User: The target is 145_t:CDS:1 from Ambispora leptoticha, possibly just one domain of it: MSDDEDERVTTYSILGGCSLAPALAAGSIMSAPRIFSDMAVMKRRRPVSSAPRWRVYGNGLNLEGYCQNSSCEAYNQSRVIIPLGYRDFRFNIDSYLCKCPLCGSRVREETCGFCNAEYKYSGFQAINDDAKEVNSSWQDAPDGFYTTFDDGHNHFVKWFQLKIEVRRR

The starting binder is a nanobody: QVQLVESGGGLVQAGGSLRLSCAASGYTSGIIEMGWYRQAPGKERELVAGIVVDTGITYYADSVKGRFTISRDNAKNTVYLQMNSLKPEDTAVYYCAALRGGEYVTEYWGQGTQVTVSS

Backbone model:
């Protein structure tokens, strides 16, 4: 009997979430500009059945960041995943929603991923002493994959007014 | 509670200039950003310009860059939008917005001021 058909697998998990040099909040999480993925180059990854329990993602938008609570199982491991479903996310307003799924501590989100959704992003990226407006088109994040902008390569930029819009496919 | 009051809107010919003002009052400690948005009939509200209070960094929508300038009065929580080389496409209700930090970031909006640019 195949464990692939286990009803428990209604949760989707993904490996990875490690950076050589993670983006760190230099001071308050409310400070601007904020460092986050540039969302420029996407990769699609298949879920696995054996991943840490803080690496569970859902349909729609998922935020990722490192848990900084030294008492948490996820501390100093890989980024936790914070599933938010089908909702828009304004970095300045909604960052309080980013809490570690294990311990509830606030998490400084530094990247994101999508599943079974369409998404777009907009805002301003800091370039030297200037800021460039960015407006993506609607992008597709198919069911059966975790679409991310990860990782290991540290594709982070400073953002002002980052907004992520999400809708059902 | 923060109150935002815009002023300076009006009717102006294309190529002309206007200066919008936004005065913040009430519980203004902890304001971290202020900015201007606009909404034309039948369109979504869009960001025009913003300023980060503690660093003075400014940012502008591409459609207004080089024509509009946001600035802040260092004495008190007042921001200005100098709008030069106005075009009919700039016709909109302009709204001031402020973000106040804390445990949660709270967003405050003004009532809006109409800017109409005639050709």
């Amino acid at each position: 009997m195949s464990d692939d058909e286990d009803e428990r697998v209604t949760t989707y998990s993904i490996l990875g979430g490690c950076s050589l040099a993670p983006a760190l909040a230099a001071g308050s999480i409310m400070s601007a500009p904020r460092i986050f993925s540039d969302m420029a180059v996407m990769k699609r990854r298949r879920p696995v059945s054996s991943a840490p329990r803080w690496r569970v993602y859902g349909n729609g938008l998922n935020l990722e960041g490192y848990c900084q609570n030294s008492s948490c199982e996820a501390y100093n491991q890989s980024r936790v995943i914070i599933p938010l479903g089908y909702r828009d996310f304004r970095f300045n307003i909604d960052s309080y929603l980013c809490k570690c799924p294990l311990c509830g501590s606030r998490v400084r989100e530094e990247t994101c991923g999508f599943c079974n959704a369409e998404y777009k992003y907009s805002g301003f990226q800091a370039i030297n002493d200037d800021a460039k407006e960015v407006n993506s088109s609607w992008q597709d994040a198919p069911d059966g994959f975790y679409t991310t902008f990860d990782d290991g390569h540290n594709h982070f930029v400073k953002w002002f007014q980052l907004k992520i819009e999400v809708r059902r496919r | 509670q923060v109150q935002l009051v815009e002023s300076g809107g009006g009717l102006v010919q294309a190529g002309g200039s206007l200066r919008l003002s936004c005065a913040a009052s009430g519980y203004t400690s902890g304001i971290i950003e202020m900015g201007w948005y606009r909404q034309a009939p039948g369109k979504e509200r869009e960001l025009v310009a913003g300023i980060v209070v503690d660093t003075g960094i400014t940012y502008y929508a591409d459609s207004v860059k080089g024509r509009f300038t946001i600035s802040r009065d260092n004495a008190k929580n007042t921001v200005y939008l100098q709008m030069n080389s106005l075009k009919p496409e700039d016709t909109a209700v302009y709204y001031c917005a402020a973000l106040r930090g804390g445990e949660y970031v709270t967003e405050y909006w003004g009532q809006g001021t109409q800017v109409t640019v005639s050709s």

Where do they meet?

Reply: The target's site includes strand residues Phe124, Phe160 and Gln161, loop residues Ile29 to Ala32, Arg90, Asn92 and Ile93, and Tyr96 in a helix. Numbering is sequential along each chain rather than by an antibody scheme. All structures and outcomes here are computed predictions, untested by experiment.

User: What does Glu33Asp + Tyr104Thr do to the binder?

Reply: Glu33 in CDR1 hydrogen bonds to the target's Gln161, and Tyr104 in CDR3 rests on its Tyr96. The variant scores far below the starting design, with no reliable placement on the target. Both side chains shrink and may fall short of their partners, but their effects cannot be separated.

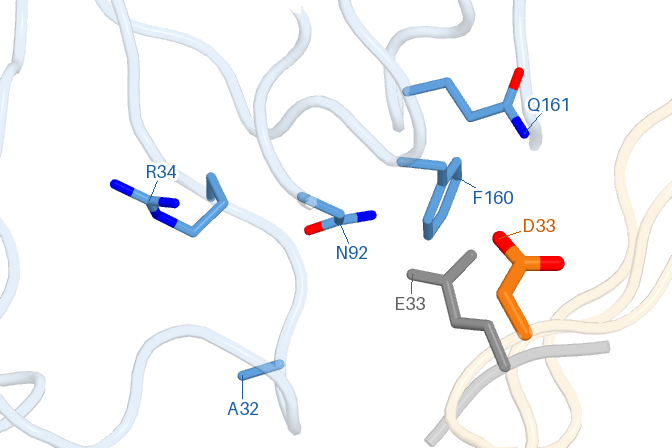
Glu33Asp near the target's Ala32, Phe160 and Gln161, with the old side chain gray, the new one orange and target residues blue. In every panel, a dashed line is a polar contact in that particular model; the discussion ignores those that don't recur across predictions.

User: What about Gly101Gln?

Reply: Gly101 in CDR3 has no lasting contact with the target. The change is predicted to destabilize the complex, and the binder's position becomes uncertain. Contacts don't explain this, though the loop may need glycine's flexibility.

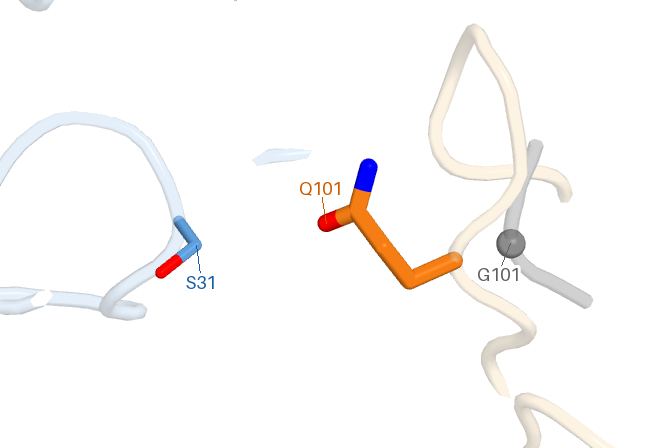
Gly101Gln near the target's Ser31.

User: And Tyr59Asn?

Reply: Tyr59 in CDR2 lies against the target's Phe124, Phe160 and Gln161, also hydrogen bonding to that glutamine. Asparagine scores far below the starting design. No dependable arrangement emerges, probably because a small amide cannot cover this aromatic patch.

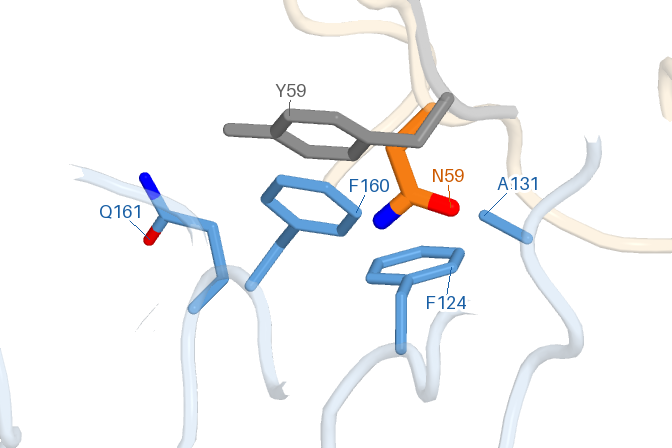
Tyr59Asn laid onto the earlier pose, by the target's Phe124, Phe160 and Gln161.

User: How does Glu33Gln fare?

Reply: It removes the charge from the side chain that hydrogen bonds to the target's Gln161. This is predicted to stabilize the complex, making it the best design so far. Gln33 touches the target's Ala32 and hydrogen bonds to the backbone of Phe160, while the binder's Leu99 trades Asn92 for Ile93. Unlike a carboxylate, an amide can donate a hydrogen bond, which may suit that backbone.

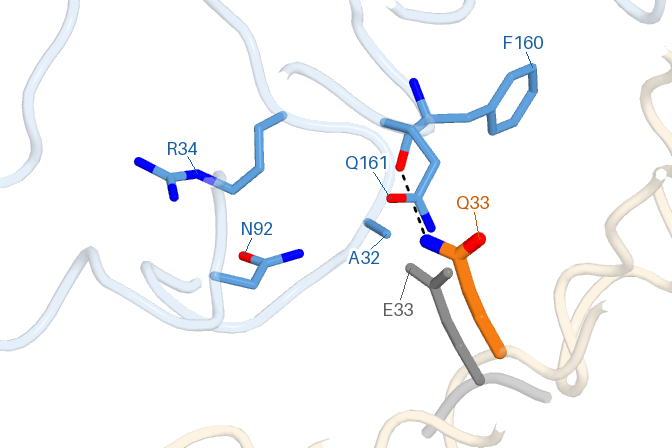
Glu33Gln among the target's Ala32, Phe160 and Gln161.

User: With Gln33 kept, what does Glu107Gln do?

Reply: Glu107 in CDR3 forms a salt bridge with the target's Arg90 and leans on Ile93. The variant scores far below the best design so far and cannot be placed with confidence. In this background, the charge pair seems to help hold CDR3.

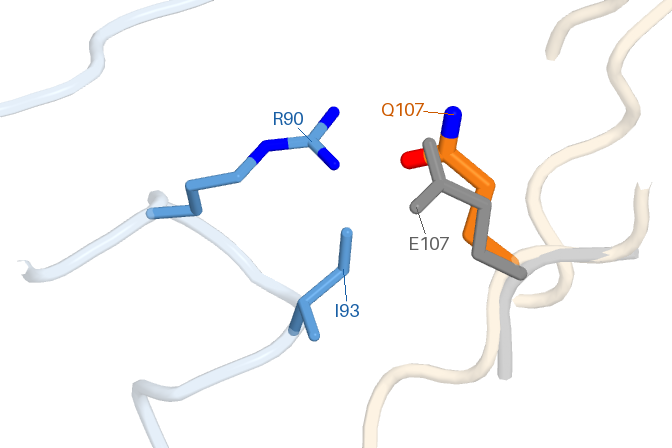
Glu107Gln laid onto the earlier pose, by the target's Arg90 and Ile93.

User: What happens with Glu103Ile?

Reply: Glu103 in CDR3 only grazes the target's Arg106. Isoleucine is predicted to destabilize the complex greatly, leaving the docking unresolved. So faint a contact hardly explains that, although longer-range charge attraction or loop shape could matter.

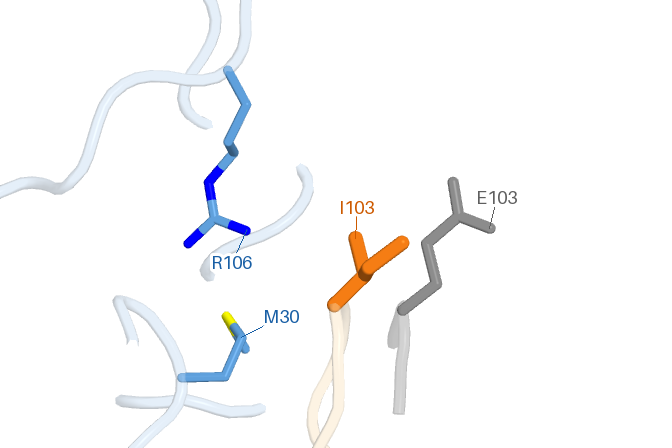
Glu103Ile near the target's Met30 and Arg106.

User: And Glu107Asp?

Reply: This keeps the charge but shortens the side chain that meets the target's Arg90 and Ile93. It scores far below the best design so far, without a trustworthy pose. Charge alone is apparently insufficient, and reach probably matters.

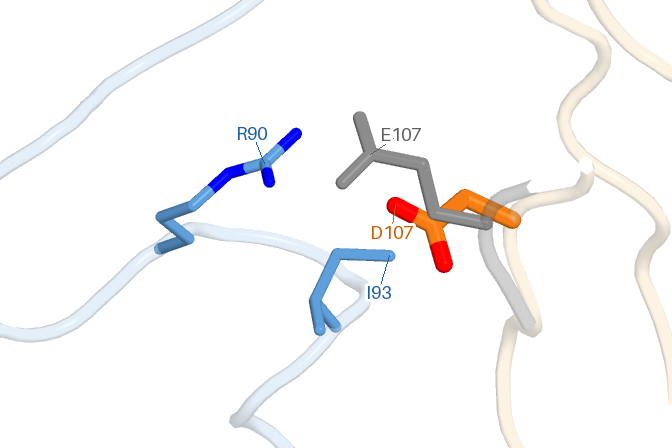
Glu107Asp beside the target's Arg90 and Ile93.

User: What about Leu99Ile?

Reply: Leu99 in CDR3 sits against the target's Ile93. Its isomer is predicted to destabilize the complex severely, and no clear placement results. Branching next to the backbone may crowd this spot or distort the loop.

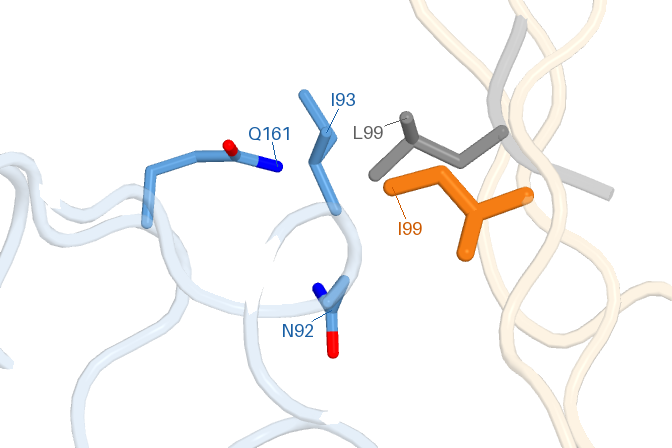
Leu99Ile near the target's Asn92, Ile93 and Gln161.

User: How does Gln33Leu compare?

Reply: Gln33 contacts the target's Ala32 and hydrogen bonds to the Phe160 backbone. With leucine, the variant scores far below the best design so far. Its pose is unreliable, plausibly because a hydrocarbon side chain cannot make that bond.

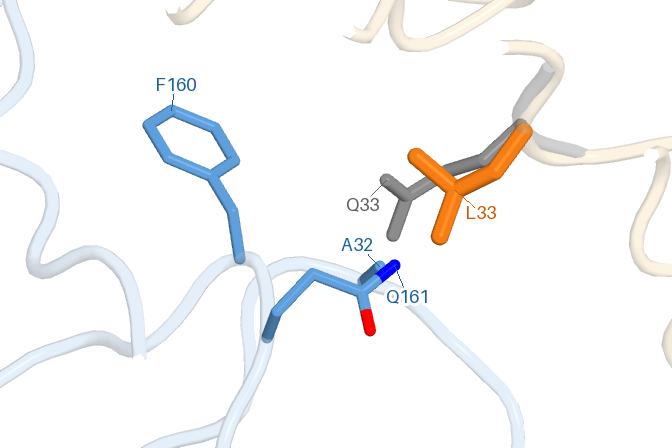
Gln33Leu laid onto the earlier pose, by the target's Ala32, Phe160 and Gln161.

User: What does Tyr104Leu + Val105Lys do?

Reply: In CDR3, Tyr104 meets the target's Tyr96, and Val105 nestles among Met30, Asn92 and Ile93. The pair is predicted to destabilize the complex heavily, leaving no convincing fit. Losing the ring, putting a charge on a largely nonpolar patch, or both could be responsible.

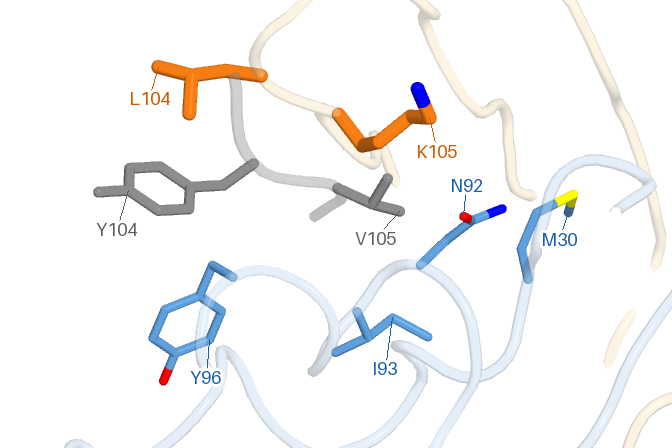
Tyr104Leu + Val105Lys by the target's Met30, Asn92, Ile93 and Tyr96.

User: And Ile57Phe + Leu99Asp?

Reply: Ile57 in CDR2 touches the target's Phe160, and Leu99 touches Ile93. This variant scores above the best design so far and replaces it. Phe57 spreads across the target's Asp129, Asp130, Ala131 and Phe160, while Asp99 just brushes Ile93 and Gln161. The binder's Ile32 also gains contact with Ser31. The ring's wider coverage is a plausible cause, but neither change appears alone.

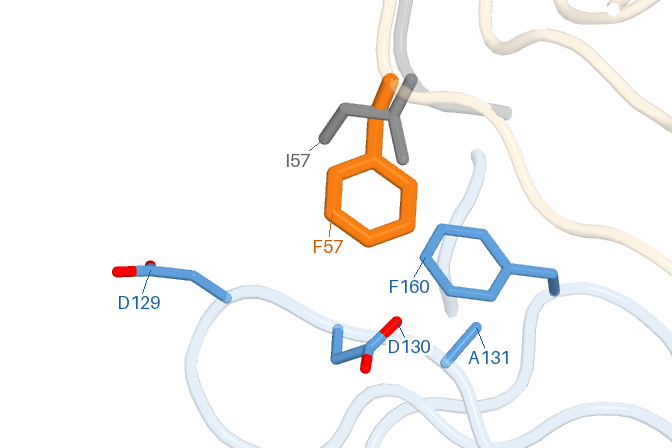
Ile57Phe against the target's Asp129, Asp130, Ala131 and Phe160.

User: With Gln33, Phe57 and Asp99 in place, what does Glu107Gln do?

Reply: Glu107 still pairs with the target's Arg90 and contacts Ile93. Here the change is predicted to stabilize the complex, and it joins the best design so far. Gln107 keeps the Ile93 contact without the salt bridge. Perhaps Asp99, also near Ile93, makes a second negative charge unwelcome, though the contacts don't establish this. The same change can have opposite effects in different backgrounds.

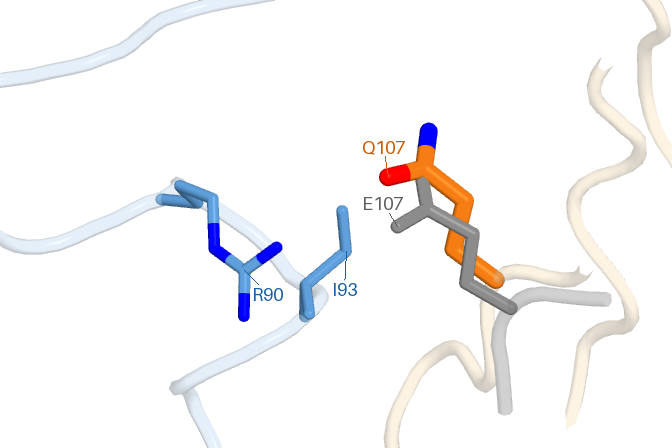
Glu107Gln beside the target's Arg90 and Ile93.

User: What about Tyr59Arg?

Reply: Tyr59 still covers the target's Phe124, Phe160 and Gln161. Arginine scores far below the best design so far, and the binder finds no definite position. A flexible, charged side chain probably suits the two phenylalanines poorly.

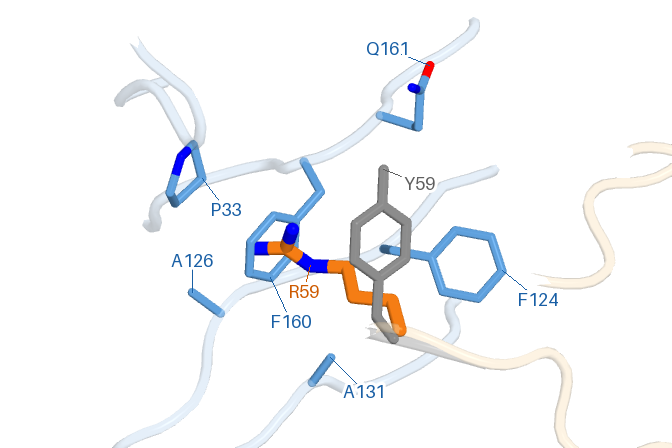
Tyr59Arg laid onto the earlier pose, by the target's Phe124, Phe160 and Gln161.

User: And Tyr59Phe?

Reply: Only the hydroxyl is removed from the ring lying on the target's Phe124, Phe160 and Gln161. The variant is predicted to destabilize the complex sharply. Phe59 touches the same residues, so contacts don't account for the loss. The hydroxyl seems important, although its starting hydrogen bond to Gln161 is no longer evident in the best design so far.

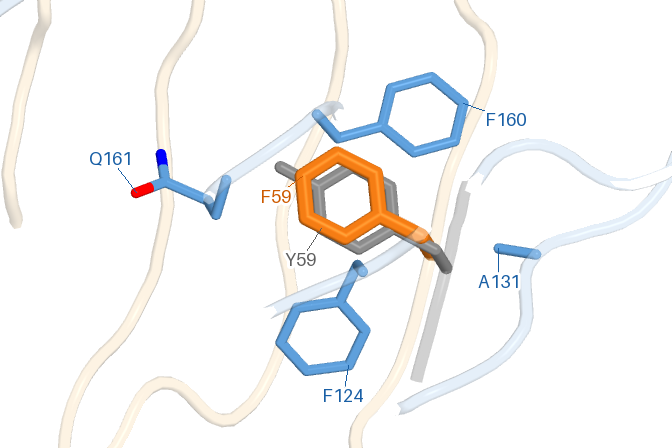
Tyr59Phe against the target's Phe124, Phe160 and Gln161.

User: How does Gln107Asn fare?

Reply: It shortens the amide side chain resting on the target's Ile93, and it scores far below the best design so far. Asn107 still reaches Ile93, but the binder's Val105 loses it. New framework contacts, Ala61 with the target's Phe124 and a Lys65 hydrogen bond to the Ala131 backbone, evidently don't compensate. As with aspartate, length appears to matter.

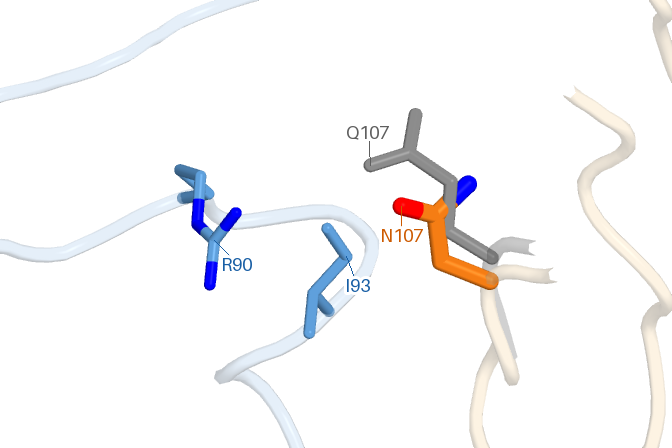
Gln107Asn beside the target's Arg90 and Ile93.

User: What happens with Tyr59Leu?

Reply: An aliphatic side chain replaces the ring on the target's Phe124, Phe160 and Gln161. This is predicted to destabilize the complex greatly. Leu59 keeps the phenylalanines but misses Gln161, and the binder moves: Ile32 leaves the target's Ser31, Phe57 leaves Asp129, and Gln33 loses its bond to the Phe160 backbone. Tyrosine probably helps set the whole binder's orientation.

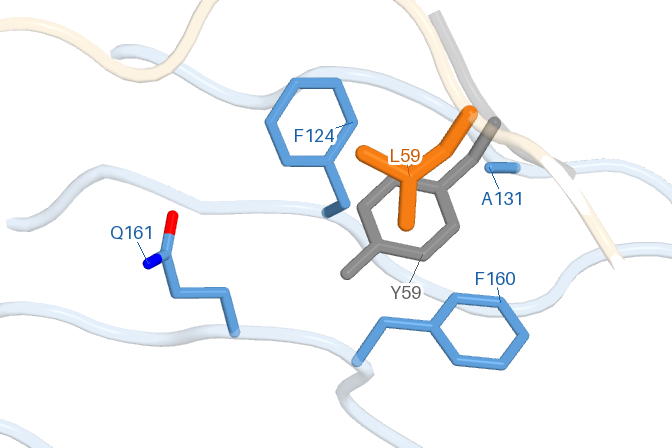
Tyr59Leu near the target's Phe124, Phe160 and Gln161.

User: And Tyr59Asp?

Reply: This puts a short acid where tyrosine meets the target's Phe124, Phe160 and Gln161. The variant scores far below the best design so far, with no credible docking. It likely both sacrifices packing and brings a charge against nonpolar rings.

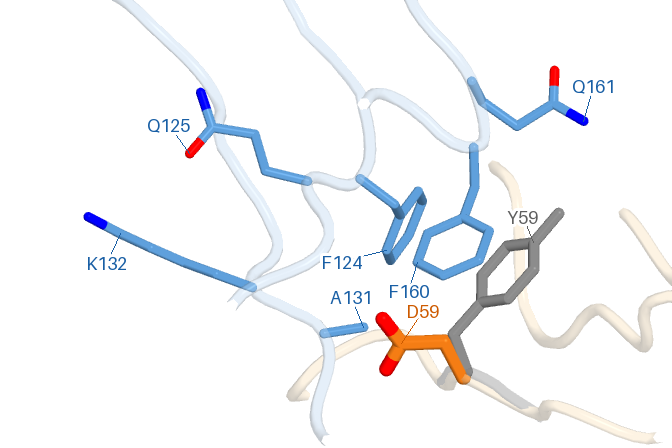
Tyr59Asp laid onto the earlier pose, by the target's Phe124, Phe160 and Gln161.

User: What does Phe57Arg + Gly102Tyr do?

Reply: Phe57 spans the target's Asp129 to Ala131 and Phe160, while Gly102 in CDR3 shares a backbone hydrogen bond with Ile29. Together the changes are predicted to destabilize the complex severely, and the placement is uncertain. Arginine may pack poorly despite the nearby aspartates, or tyrosine may disrupt the loop.

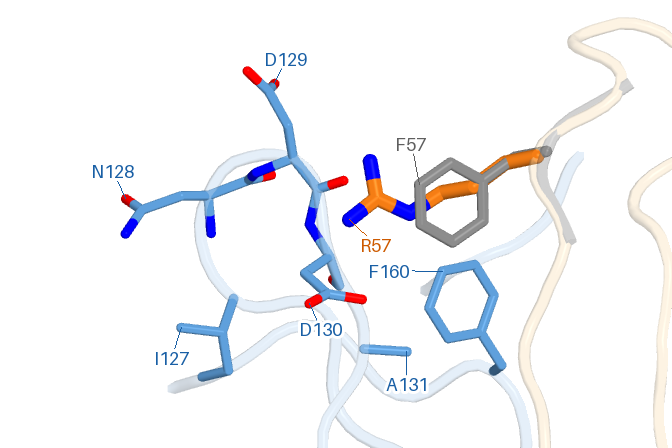
Phe57Arg laid onto the earlier pose, by the target's Asp129, Asp130, Ala131 and Phe160.

User: Which design is best overall?

Reply: The one carrying Glu33Gln + Ile57Phe + Leu99Asp + Glu107Gln, which scores far above the start and has a confidently predicted interface: QVQLVESGGGLVQAGGSLRLSCAASGYTSGIIQMGWYRQAPGKERELVAGIVVDTGFTYYADSVKGRFTISRDNAKNTVYLQMNSLKPEDTAVYYCAADRGGEYVTQYWGQGTQVTVSS

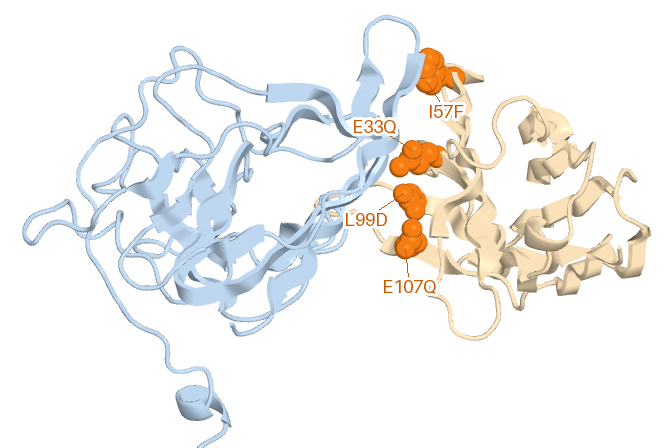
The whole final complex, with the target pale blue, the binder pale orange and side chains that differ from the start as orange spheres.

User: What does this target want from a binder?

Reply: The predictions favor covering two patches. At the target's Phe124, Phe160 and Gln161, they favor the binder's Tyr59, with both ring and hydroxyl, supported by Leu47 and Val52. Beside it, they favor a neutral amide at position 33 for the Phe160 backbone. They also favor Phe57 extending toward Asp129 to Ala131, but only as tested together with Asp99, which hydrogen bonds to Gln161 in the final model.

At the target's Ile29, Asn92, Ile93 and Tyr96, they favor keeping CDR3's Gly102, Tyr104 and Val105, though these are only ever changed in pairs of substitutions. Position 107 appears to need a long polar side chain: glutamate before Phe57 and Asp99 arrive, glutamine afterward. Gly101 and Glu103 are best kept despite their sparse contacts.

The predictions argue against replacing Tyr59, shortening residue 107, or placing leucine at 33 or isoleucine at 99.